# An antibody Fv against an actinomycete α/β-fold hydrolase

A tyrosine, next to a phenylalanine in a loop, marks this site on an α/β-fold hydrolase from Actinomycetes. Nearby helices and loops complete the surface facing the antibody. All structures and binding outcomes here are computed predictions, not measurements.

Target sequence, possibly a single domain: MRTISRDGVRIAFEVVGRGRPLVLLHGFYGDRTTWHQSGHVAALADDHRLVLIDARGHGESDAPHDPDSYRIDRQVDDVIAVLDALGIDQAALWGASMGGTIGLHLAWSATRTPGSHRSGTPPPRSLAPP

Starting Fv: VH: EVQLVESGGGLVQPGGSLRLSCAASGFTLSLYGIHWVRQAPGKGLEWVASIIEVYDIIYYADSVKGRFTISADTSKNTAYLQMNSLRAEDTAVYYCARNGRLGKNGGMVYWGQGTLVTVSS VL: DIQMTQSPSSLSASVGDRVTITCRASQSVLDFLAWYQQKPGKAPKLLIYSASKLASGVPSRFSGSRSGTDFTLTISSLQPEDFATYYCQQSYDESGLTFGQGTKVEIK

Predicted structure:
């Protein structure tokens, strides 16, 4: 599935499972398939509606070459665009490394911008081996 | 053409300081993982530090934390390694390296030629 | 830190031999494993990324595989230019990239 972010960048995402919405943001060297490989999807999909997002520059999302396209506020807009496309008002968020940085800025933006999505960010953790 | 060129190596006494430079061309440095990797004479490769400037991500090996500082100057497309409190065991060739395209390439595809740092009394 | 234990430390082989080098991670690193070749006086060269994918320009006699936390680099028929030192490296833990200690492949 794909949506278009505020600045026109196409963002690829996948929805798996049912229950409470949970956004999964991969680390700098990964993409959304990392969560399948690590066993997170298999462990969480029965209790959560998982939203797996390819960050801009990664996986099947667009990869603009302009440095300004990678500002953190643009990447927060990507997550918001995905949640809006799914009709999700509130979701928890798990981010690894880069994904954690985006998630923290999303949480901070939600407290300062009217109409923003509410999110919770757990501390980043390495997964135990499957 | 992607290139990385290290400079700033030399001979220094224990406790001294050096600053290494990694000049990048053919790509925007701030969008990639930039790494310092060292190799002591006759020994293996050891990762030292990483910077991903656009995400304000900086990591250090335990062996250099508190002594070394990695940084970048985006206006010069250059990364730096400030090395303080140098020890004999810091003697190595220091390489600057970059990962492949953004995202799905965890390997270090581009390497500079290396710069030798010798820490000797 | 994720420890990468490489074996053997060195080996002697003849042109045409099948060579296998192993690398064990102390915990799961998924497919975030690279293999490098390094010749004396030169920077390392990437051979394999994502555990099994050949880097651009690398001959097909090189292959990589994964079984759990065990990774294997195979050279199906050793060539004279393949005498070098080989390193594995994990990038799963971005805060602590680690290399194996290396495997020197020497001519018999």
């Amino acid at each position: 599935m794909r949506t278009i972010s505020r600045d026109g960048v196409r963002i690829a995402f996948e929805v798996v499972g049912r229950g409470r919405p949970l956004v999964l943001l991969h680390g700098f060297y990964g993409d959304r398939t990392t969560w399948h490989q690590s066993g997170h999807v298999a462990a969480l999909a029965d209790d959560h509606r998982l939203v797996l997002i390819d960050a801009r520059g990664h996986g099947e999302s667009d990869a603009p070459h302009d440095p300004d396209s990678y500002r953190i506020d643009r990447q927060v807009d990507d997550v918001i665009a995905v949640l809006d496309a799914l009709g999700i008002d509130q979701a928890a968020l798990w981010g690894a490394s880069m994904g954690g940085t985006i998630g923290l800025h999303l949480a901070w933006s939600a407290t300062r911008t009217p109409g923003s999505h509410r999110s919770g960010t757990p501390p980043p953790r390495s997964l135990a081996p499957p | 053409e992607v290139q990385l060129v290290e400079s700033g190596g030399g001979l220094v006494q224990p406790g001294g300081s050096l600053r290494l430079s990694c000049a990048a061309s053919g790509f925007t440095l701030s969008l990639y993982g930039i790494h310092w990797v060292r190799q002591a004479p006759g020994k293996g490769l050891e990762w030292v530090a990483s910077i991903i400037e656009v995400y304000d991500i900086i990591y250090y090996a335990d062996s250099v934390k508190g002594r070394f500082t990695i940084s970048a100057d985006t206006s010069k497309n250059t990364a730096y390694l400030q090395m303080n409190s140098l020890r004999a065991e810091d003697t190595a060739v220091y390489y600057c390296a970059r990962n492949g395209r953004l995202g799905k390439n965890g390997g270090m595809v581009y390497w500079g030629q290396g710069t030798l740092v010798t820490v000797s009394s | 830190d994720i420890q990468m234990t490489q074996s053997p430390s060195s080996l002697s082989a003849s042109v045409g031999d099948r060579v296998t080098i192993t690398c064990r991670a102390s915990q799961s690193v998924l497919d975030f494993l690279a293999w490098y070749q390094q010749k004396p006086g030169k920077a390392p060269k990437l051979l394999i990324y994502s555990a099994s994918k050949l880097a651009s320009g690398v001959p097909s006699r090189f292959s990589g595989s994964r079984s759990g936390t065990d990774f294997t680099l195979t050279i199906s028929s050793l060539q004279p230019e393949d005498f070098a030192t080989y390193y594995c490296q994990q990038s799963y833990d971005e805060s602590g990239l680690t290399f194996g200690q290396g495997t020197k492949v020497e001519i018999k």

Numbering is sequential along each chain. Antibody residues are marked VH or VL, and unmarked residues belong to the target. At the outset, both antibody chains surround Y29, CDR-H2 covers F28 and M98, and CDR-H1 reaches P67 and Y70.

## Variant 1: CDR-H1 and CDR-L3

The changes are VH G33→P / VL S91→G. The glycine only grazes F28, while the serine rests against Y29.

The pair brings a predicted loss. Proline meets F28, but the new glycine hardly reaches Y29, and VH Y55 gives up I72 and its hydrogen bond to Q75. The loops may have shifted to accommodate the rigid proline, though neither change is tested alone.

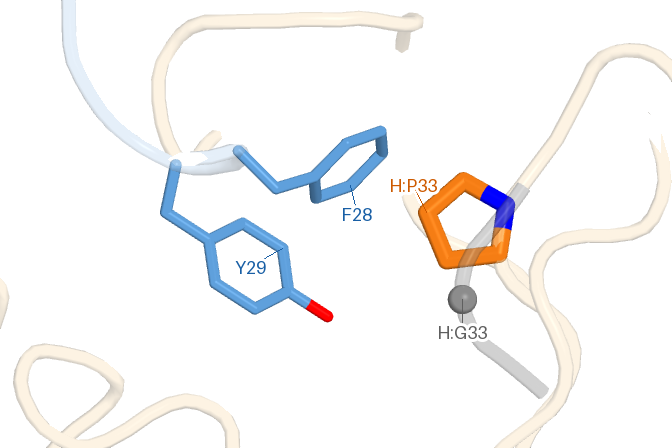
VH G33→P beside F28 and Y29, with the old side chain gray, the new one orange and target residues blue. Here and below, any dashes link polar atoms that lie close in one sampled model; the text goes by what most predictions agree on, which may be fewer bonds.

## Variant 2: CDR-H1

VH L31→I replaces a leucine lying against P67 and Y70.

The result is a predicted gain, and this becomes the running best. Isoleucine keeps the same partners, so the contacts offer no clear explanation. Its branch close to the backbone may fit the two rings more snugly.

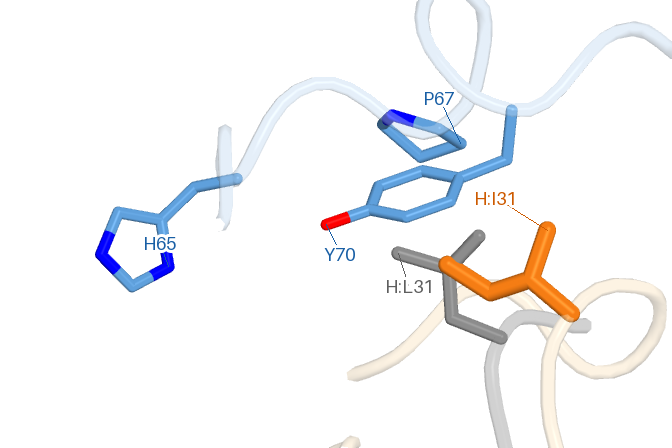
VH L31→I near H65, P67 and Y70.

## Variant 3: CDR-H1, CDR-L1 and CDR-L3

Next comes VH T28→F / VL F32→L / VL E94→S. The threonine touches P67, and the phenylalanine covers Y29, G30 and T34. The glutamate lies along Y29 and hydrogen-bonds to S97 and the F28 backbone.

A predicted loss follows. VH F28 still meets P67, but VL L32 merely brushes Y29, and VL S94 touches Y29 without either hydrogen bond. The smaller VL side chains probably hold this loop less well.

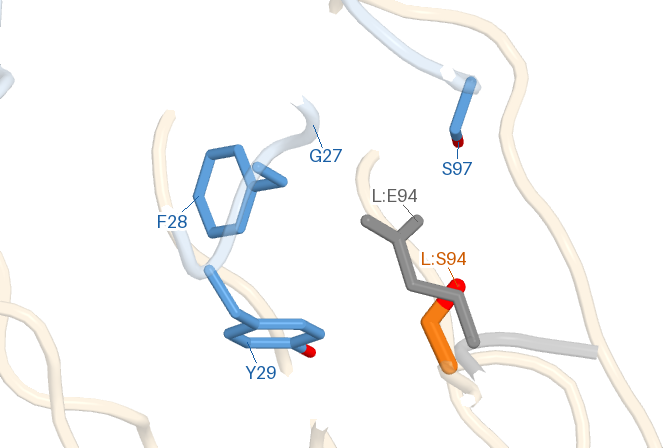
VL E94→S with G27, F28, Y29 and S97.

## Variant 4: CDR-H3

VH N105→G removes a side chain that only skims Y29.

Predicted binding is essentially unchanged, and the running best stays. Glycine is equally peripheral, and VH K104 loses contact with G30 at no evident cost. The asparagine appears to contribute little.

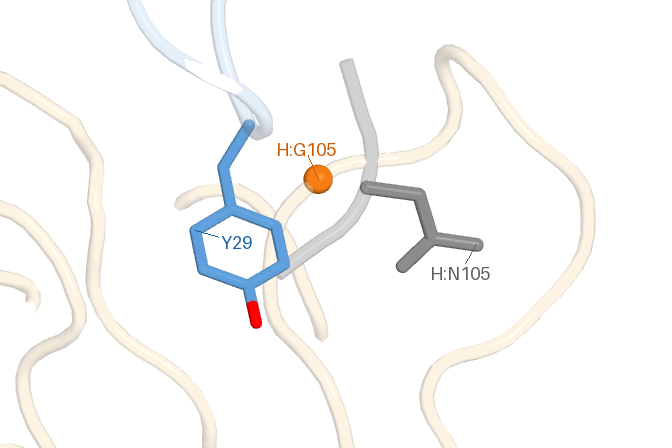
VH N105→G beside Y29.

## Variant 5: CDR-H1 and CDR-H3

This variant combines VH I31→L / VH L102→I / VH N105→G. VH I31 sits against P67 and Y70, VH L102 bridges F28 and Y70, and VH N105 is at the fringe of Y29.

Together they give a predicted loss. VH L31 retains both partners, while VH I102 keeps Y70 but leaves F28. Undoing the gain of variant 2 is a plausible cause, although the F28 contact may also matter.

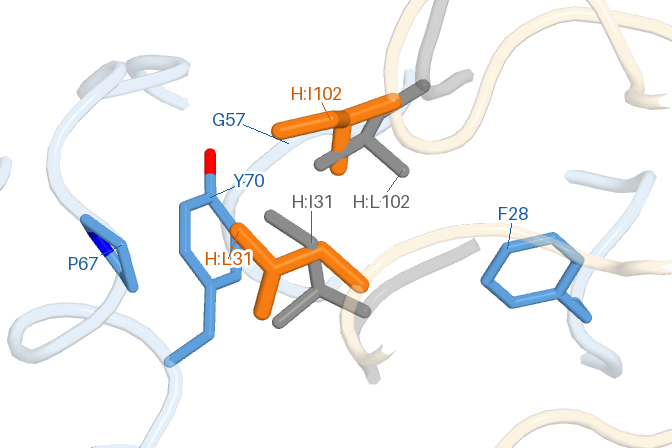
VH I31→L / VH L102→I among F28, G57, P67 and Y70.

## Variant 6: CDR-H2

VH Y55→V alters a tyrosine nestled among target residues F28, I72, Q75, M98, T101 and I102. It hydrogen-bonds to Q75 and, through its backbone, to T101.

The model predicts a loss. Valine reaches only I72 and M98, and both hydrogen bonds disappear. It seems too short for a largely nonpolar pocket that accommodates a whole aromatic ring.

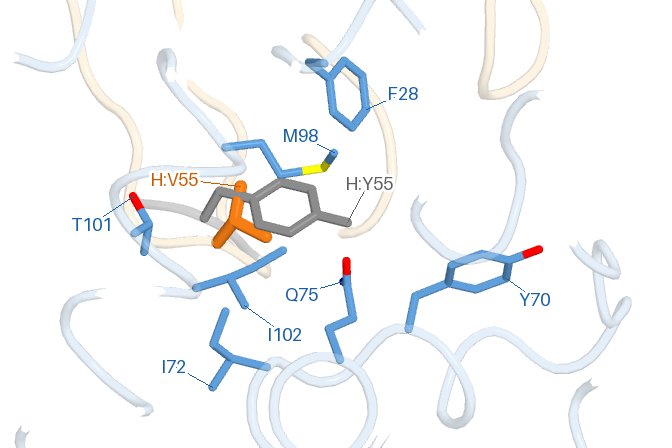
VH Y55→V among target residues F28, I72, Q75, M98, T101 and I102.

## Variant 7: CDR-H2

VH V54→I / VH I57→L changes residues on either side of that tyrosine. The valine has only glancing contact with Y70 and I72, and the isoleucine lies on S97 and M98.

This pair yields a predicted gain and becomes the running best. VH I54 now settles against Y70, while VH L57 keeps its predecessor's partners. The extra carbon at VH 54 may close a gap, but the credit cannot be divided.

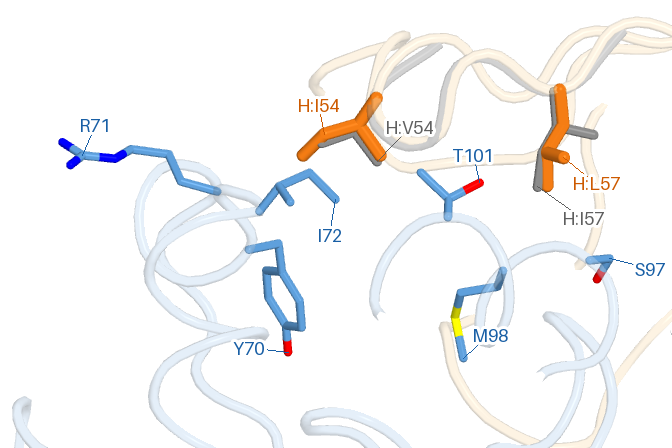
VH V54→I / VH I57→L near Y70, I72, S97 and M98.

## Variant 8: CDR-H3

VH N105→G returns on the new background, where the asparagine still just brushes Y29.

Again there is neither a predicted gain nor a loss, so the change is not kept. Glycine stays marginal to Y29, suggesting that this side chain is dispensable.

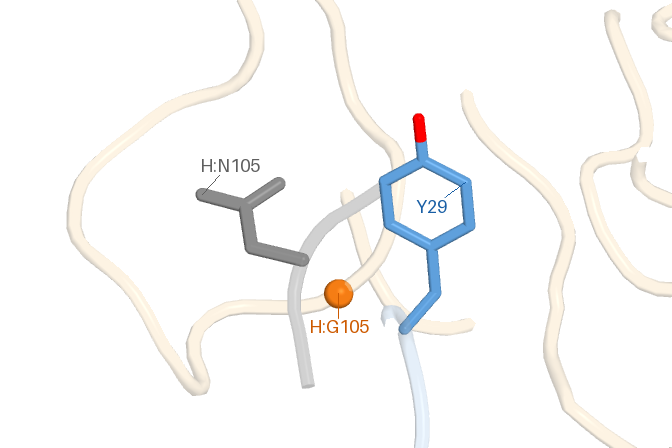
VH N105→G next to Y29.

## Variant 9: CDR-H2, CDR-L1 and CDR-L3

The changes are VH Y55→F / VL L30→E / VL E94→D. The tyrosine fills its pocket and bonds to Q75, the leucine lies across Q37 and S38, and the glutamate bonds to S97 and the F28 backbone.

The predicted loss is large. Phenylalanine occupies the pocket but has no hydroxyl for Q75. VL E30 keeps only Q37, and the shorter VL D94 holds Y29 and S97 but misses the F28 backbone. The lost hydrogen bonds and the new charge could each contribute.

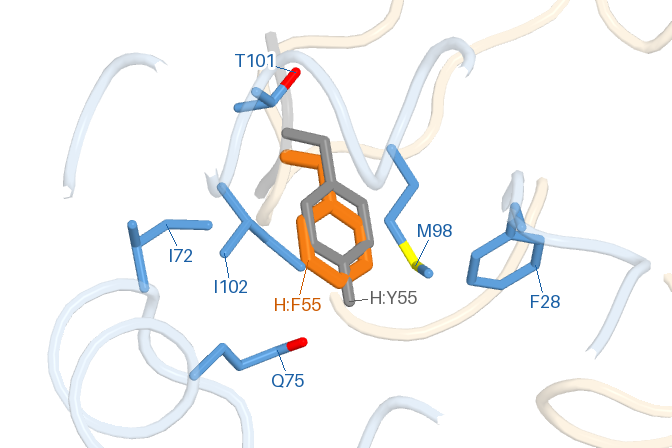
VH Y55→F with F28, I72, Q75, M98 and T101.

## Variant 10: CDR-H2 and CDR-L1

Here the set is VH Y59→S / VL Q27→R / VL L30→W. The tyrosine grazes S97, the glutamine has no stable target contact, and the leucine meets Q37 and S38.

A large predicted loss results. Neither serine nor arginine engages the target. Tryptophan keeps the leucine's partners and adds P129, while VL D31 gains a hydrogen bond to Q37. These contacts do not explain the loss; awkward bulk or weakened loop support is possible.

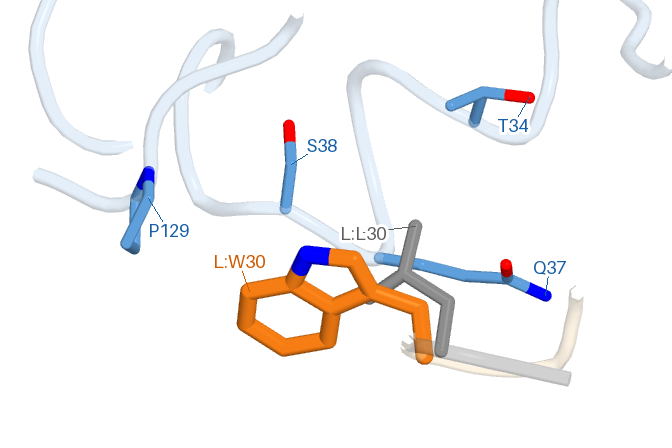
VL L30→W near T34, Q37, S38 and P129.

## Variant 11: CDR-H3 and CDR-L1

In VH N99→V / VH G103→N / VL L30→E, the original asparagine touches Y29, the glycine forms a backbone-to-backbone hydrogen bond with G57, and the leucine spans Q37 and S38.

This combination incurs a large predicted loss. Valine keeps Y29, but VH N103 forfeits the G57 bond, perhaps because that close approach needs glycine's flexibility. VL E30 again lacks S38, and VL F32 leaves T34. Sharing the glutamate with variant 9 makes it a suspect without isolating it.

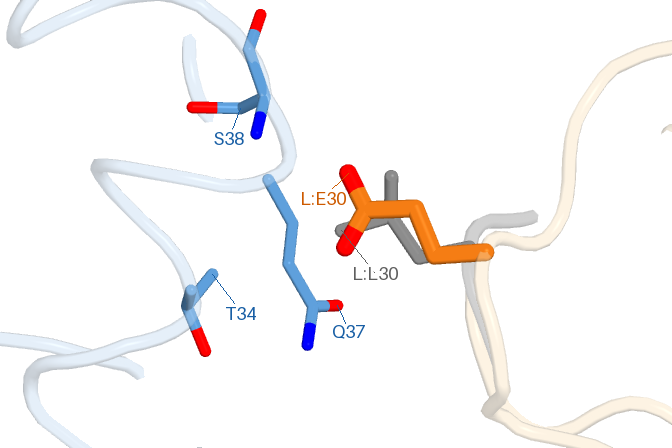
VL L30→E beside T34, Q37 and S38.

## Variant 12: CDR-H3

VH R101→E / VH L102→I / VH N105→G all fall in one loop. The arginine has no lasting target contact, the leucine touches F28, G57 and Y70, and the asparagine skims Y29.

With a predicted gain, all three enter the running best. Glutamate also stays clear of the target, glycine remains peripheral, and isoleucine keeps F28 and G57 while releasing Y70. The contacts leave the gain unexplained. The charge reversal, absent from variant 5, may alter electrostatics or loop shape, but the background differs too.

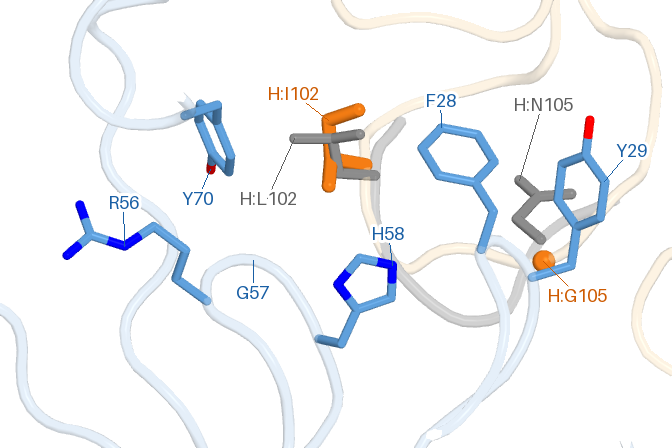
VH L102→I / VH N105→G near F28, Y29, G57 and Y70.

## Variant 13: CDR-H2 and CDR-L3

The next set is VH L57→A / VL S91→A / VL Y92→F. The leucine rests on S97, and the serine now only grazes Y29. The tyrosine lies against P129 and P130 and hydrogen-bonds to the P129 backbone.

The outcome is a large predicted loss. VL A91 remains marginal, VH A57 and VL F92 both disengage, and VH Y55 loses its bond to T101. The tyrosine hydroxyl may be what holds the ring against the prolines, though shortening VH L57 could also be costly.

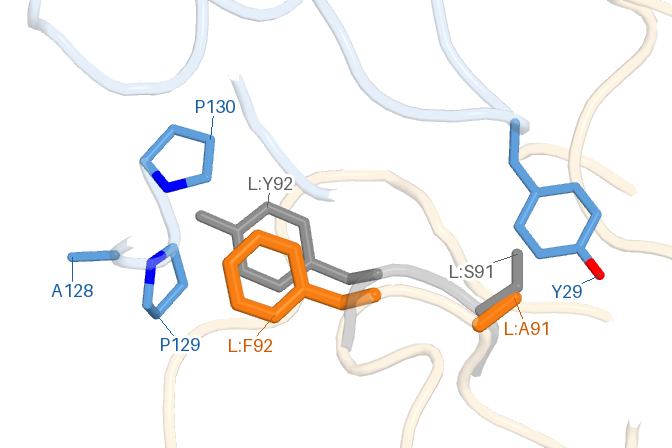
VL S91→A / VL Y92→F with Y29, A128, P129 and P130.

## Variant 14: CDR-H3

VH G106→Y puts a ring where glycine scarcely reaches Y29.

The change produces a predicted loss. Tyrosine meets Y29 and H58, but VH N99 leaves Y29 and VH I102 trades F28 for Y70. The added bulk seems to displace its neighbours.

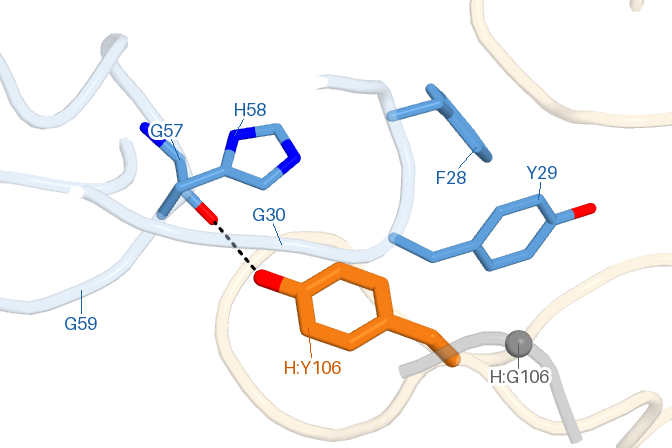
VH G106→Y near F28, Y29 and H58.

## Variant 15: CDR-L3

VL S91→V replaces the serine at the edge of Y29.

Predicted binding holds level, and serine is retained. Valine touches Y29 just as lightly, so the hydroxyl appears unimportant on this background.

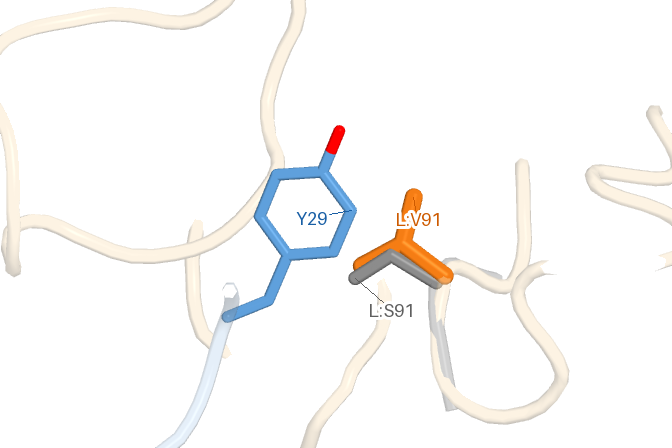
VL S91→V beside Y29.

## Variant 16: CDR-H1 and CDR-H3

VH H35→A / VH G106→R changes a histidine that hydrogen-bonds to Y29 and a glycine that brushes it.

The pair registers a predicted loss. Alanine makes no stable contact, while arginine lies against Y29 and bonds to its backbone. The new bond may not compensate for the histidine's, or bulk at VH 106 may again be unwelcome.

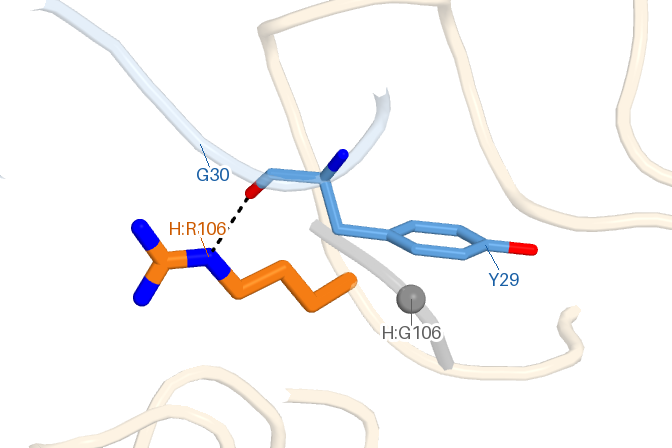
VH G106→R with Y29 and G30.

## The resulting design

Variant 12 is the best overall, with a large predicted gain over the start and a confidently modelled interface. It carries VH L31→I / V54→I / I57→L / R101→E / L102→I / N105→G, with VL unchanged.

Final Fv: VH: EVQLVESGGGLVQPGGSLRLSCAASGFTLSIYGIHWVRQAPGKGLEWVASIIEIYDLIYYADSVKGRFTISADTSKNTAYLQMNSLRAEDTAVYYCARNGEIGKGGGMVYWGQGTLVTVSS VL: DIQMTQSPSSLSASVGDRVTITCRASQSVLDFLAWYQQKPGKAPKLLIYSASKLASGVPSRFSGSRSGTDFTLTISSLQPEDFATYYCQQSYDESGLTFGQGTKVEIK

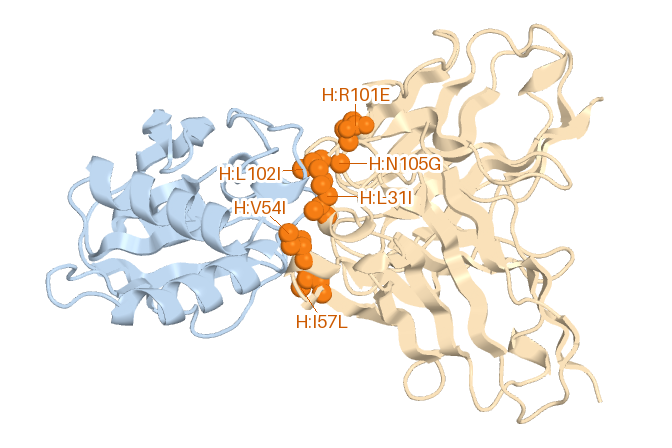
The final complex, with the target pale blue, the Fv pale orange and side chains that differ from the start as orange spheres.

## What the target asks of a binder

The predictions favor enclosing F28 and Y29 with both packing and hydrogen bonds. VH I52 and VH I102 meet F28, while VH N99 and VL F32 flank Y29. Histidine at VH 35 bonds to Y29, and glutamate at VL 94 is long enough to bridge the F28 backbone and S97.

They also favor tyrosines at VH 55, filling the pocket by I72 and M98 and bonding to Q75, and at VL 92, against P129 and P130. Medium-sized aliphatic residues suit the margins: isoleucine at VH 31 and VH 54 by Y70, and leucine at VH 57 by S97 and at VL 30 by Q37 and S38. VH 105 tolerates glycine, and VL 91 tolerates valine.

The clearest things to avoid are a small residue at VH 55 and a bulky one at VH 106. Evidence from combined changes also argues against removing the tyrosine hydroxyls, shortening VL E94, replacing VH G103, or putting glutamate or tryptophan at VL 30. In these models, added contacts do not by themselves signal a better fit.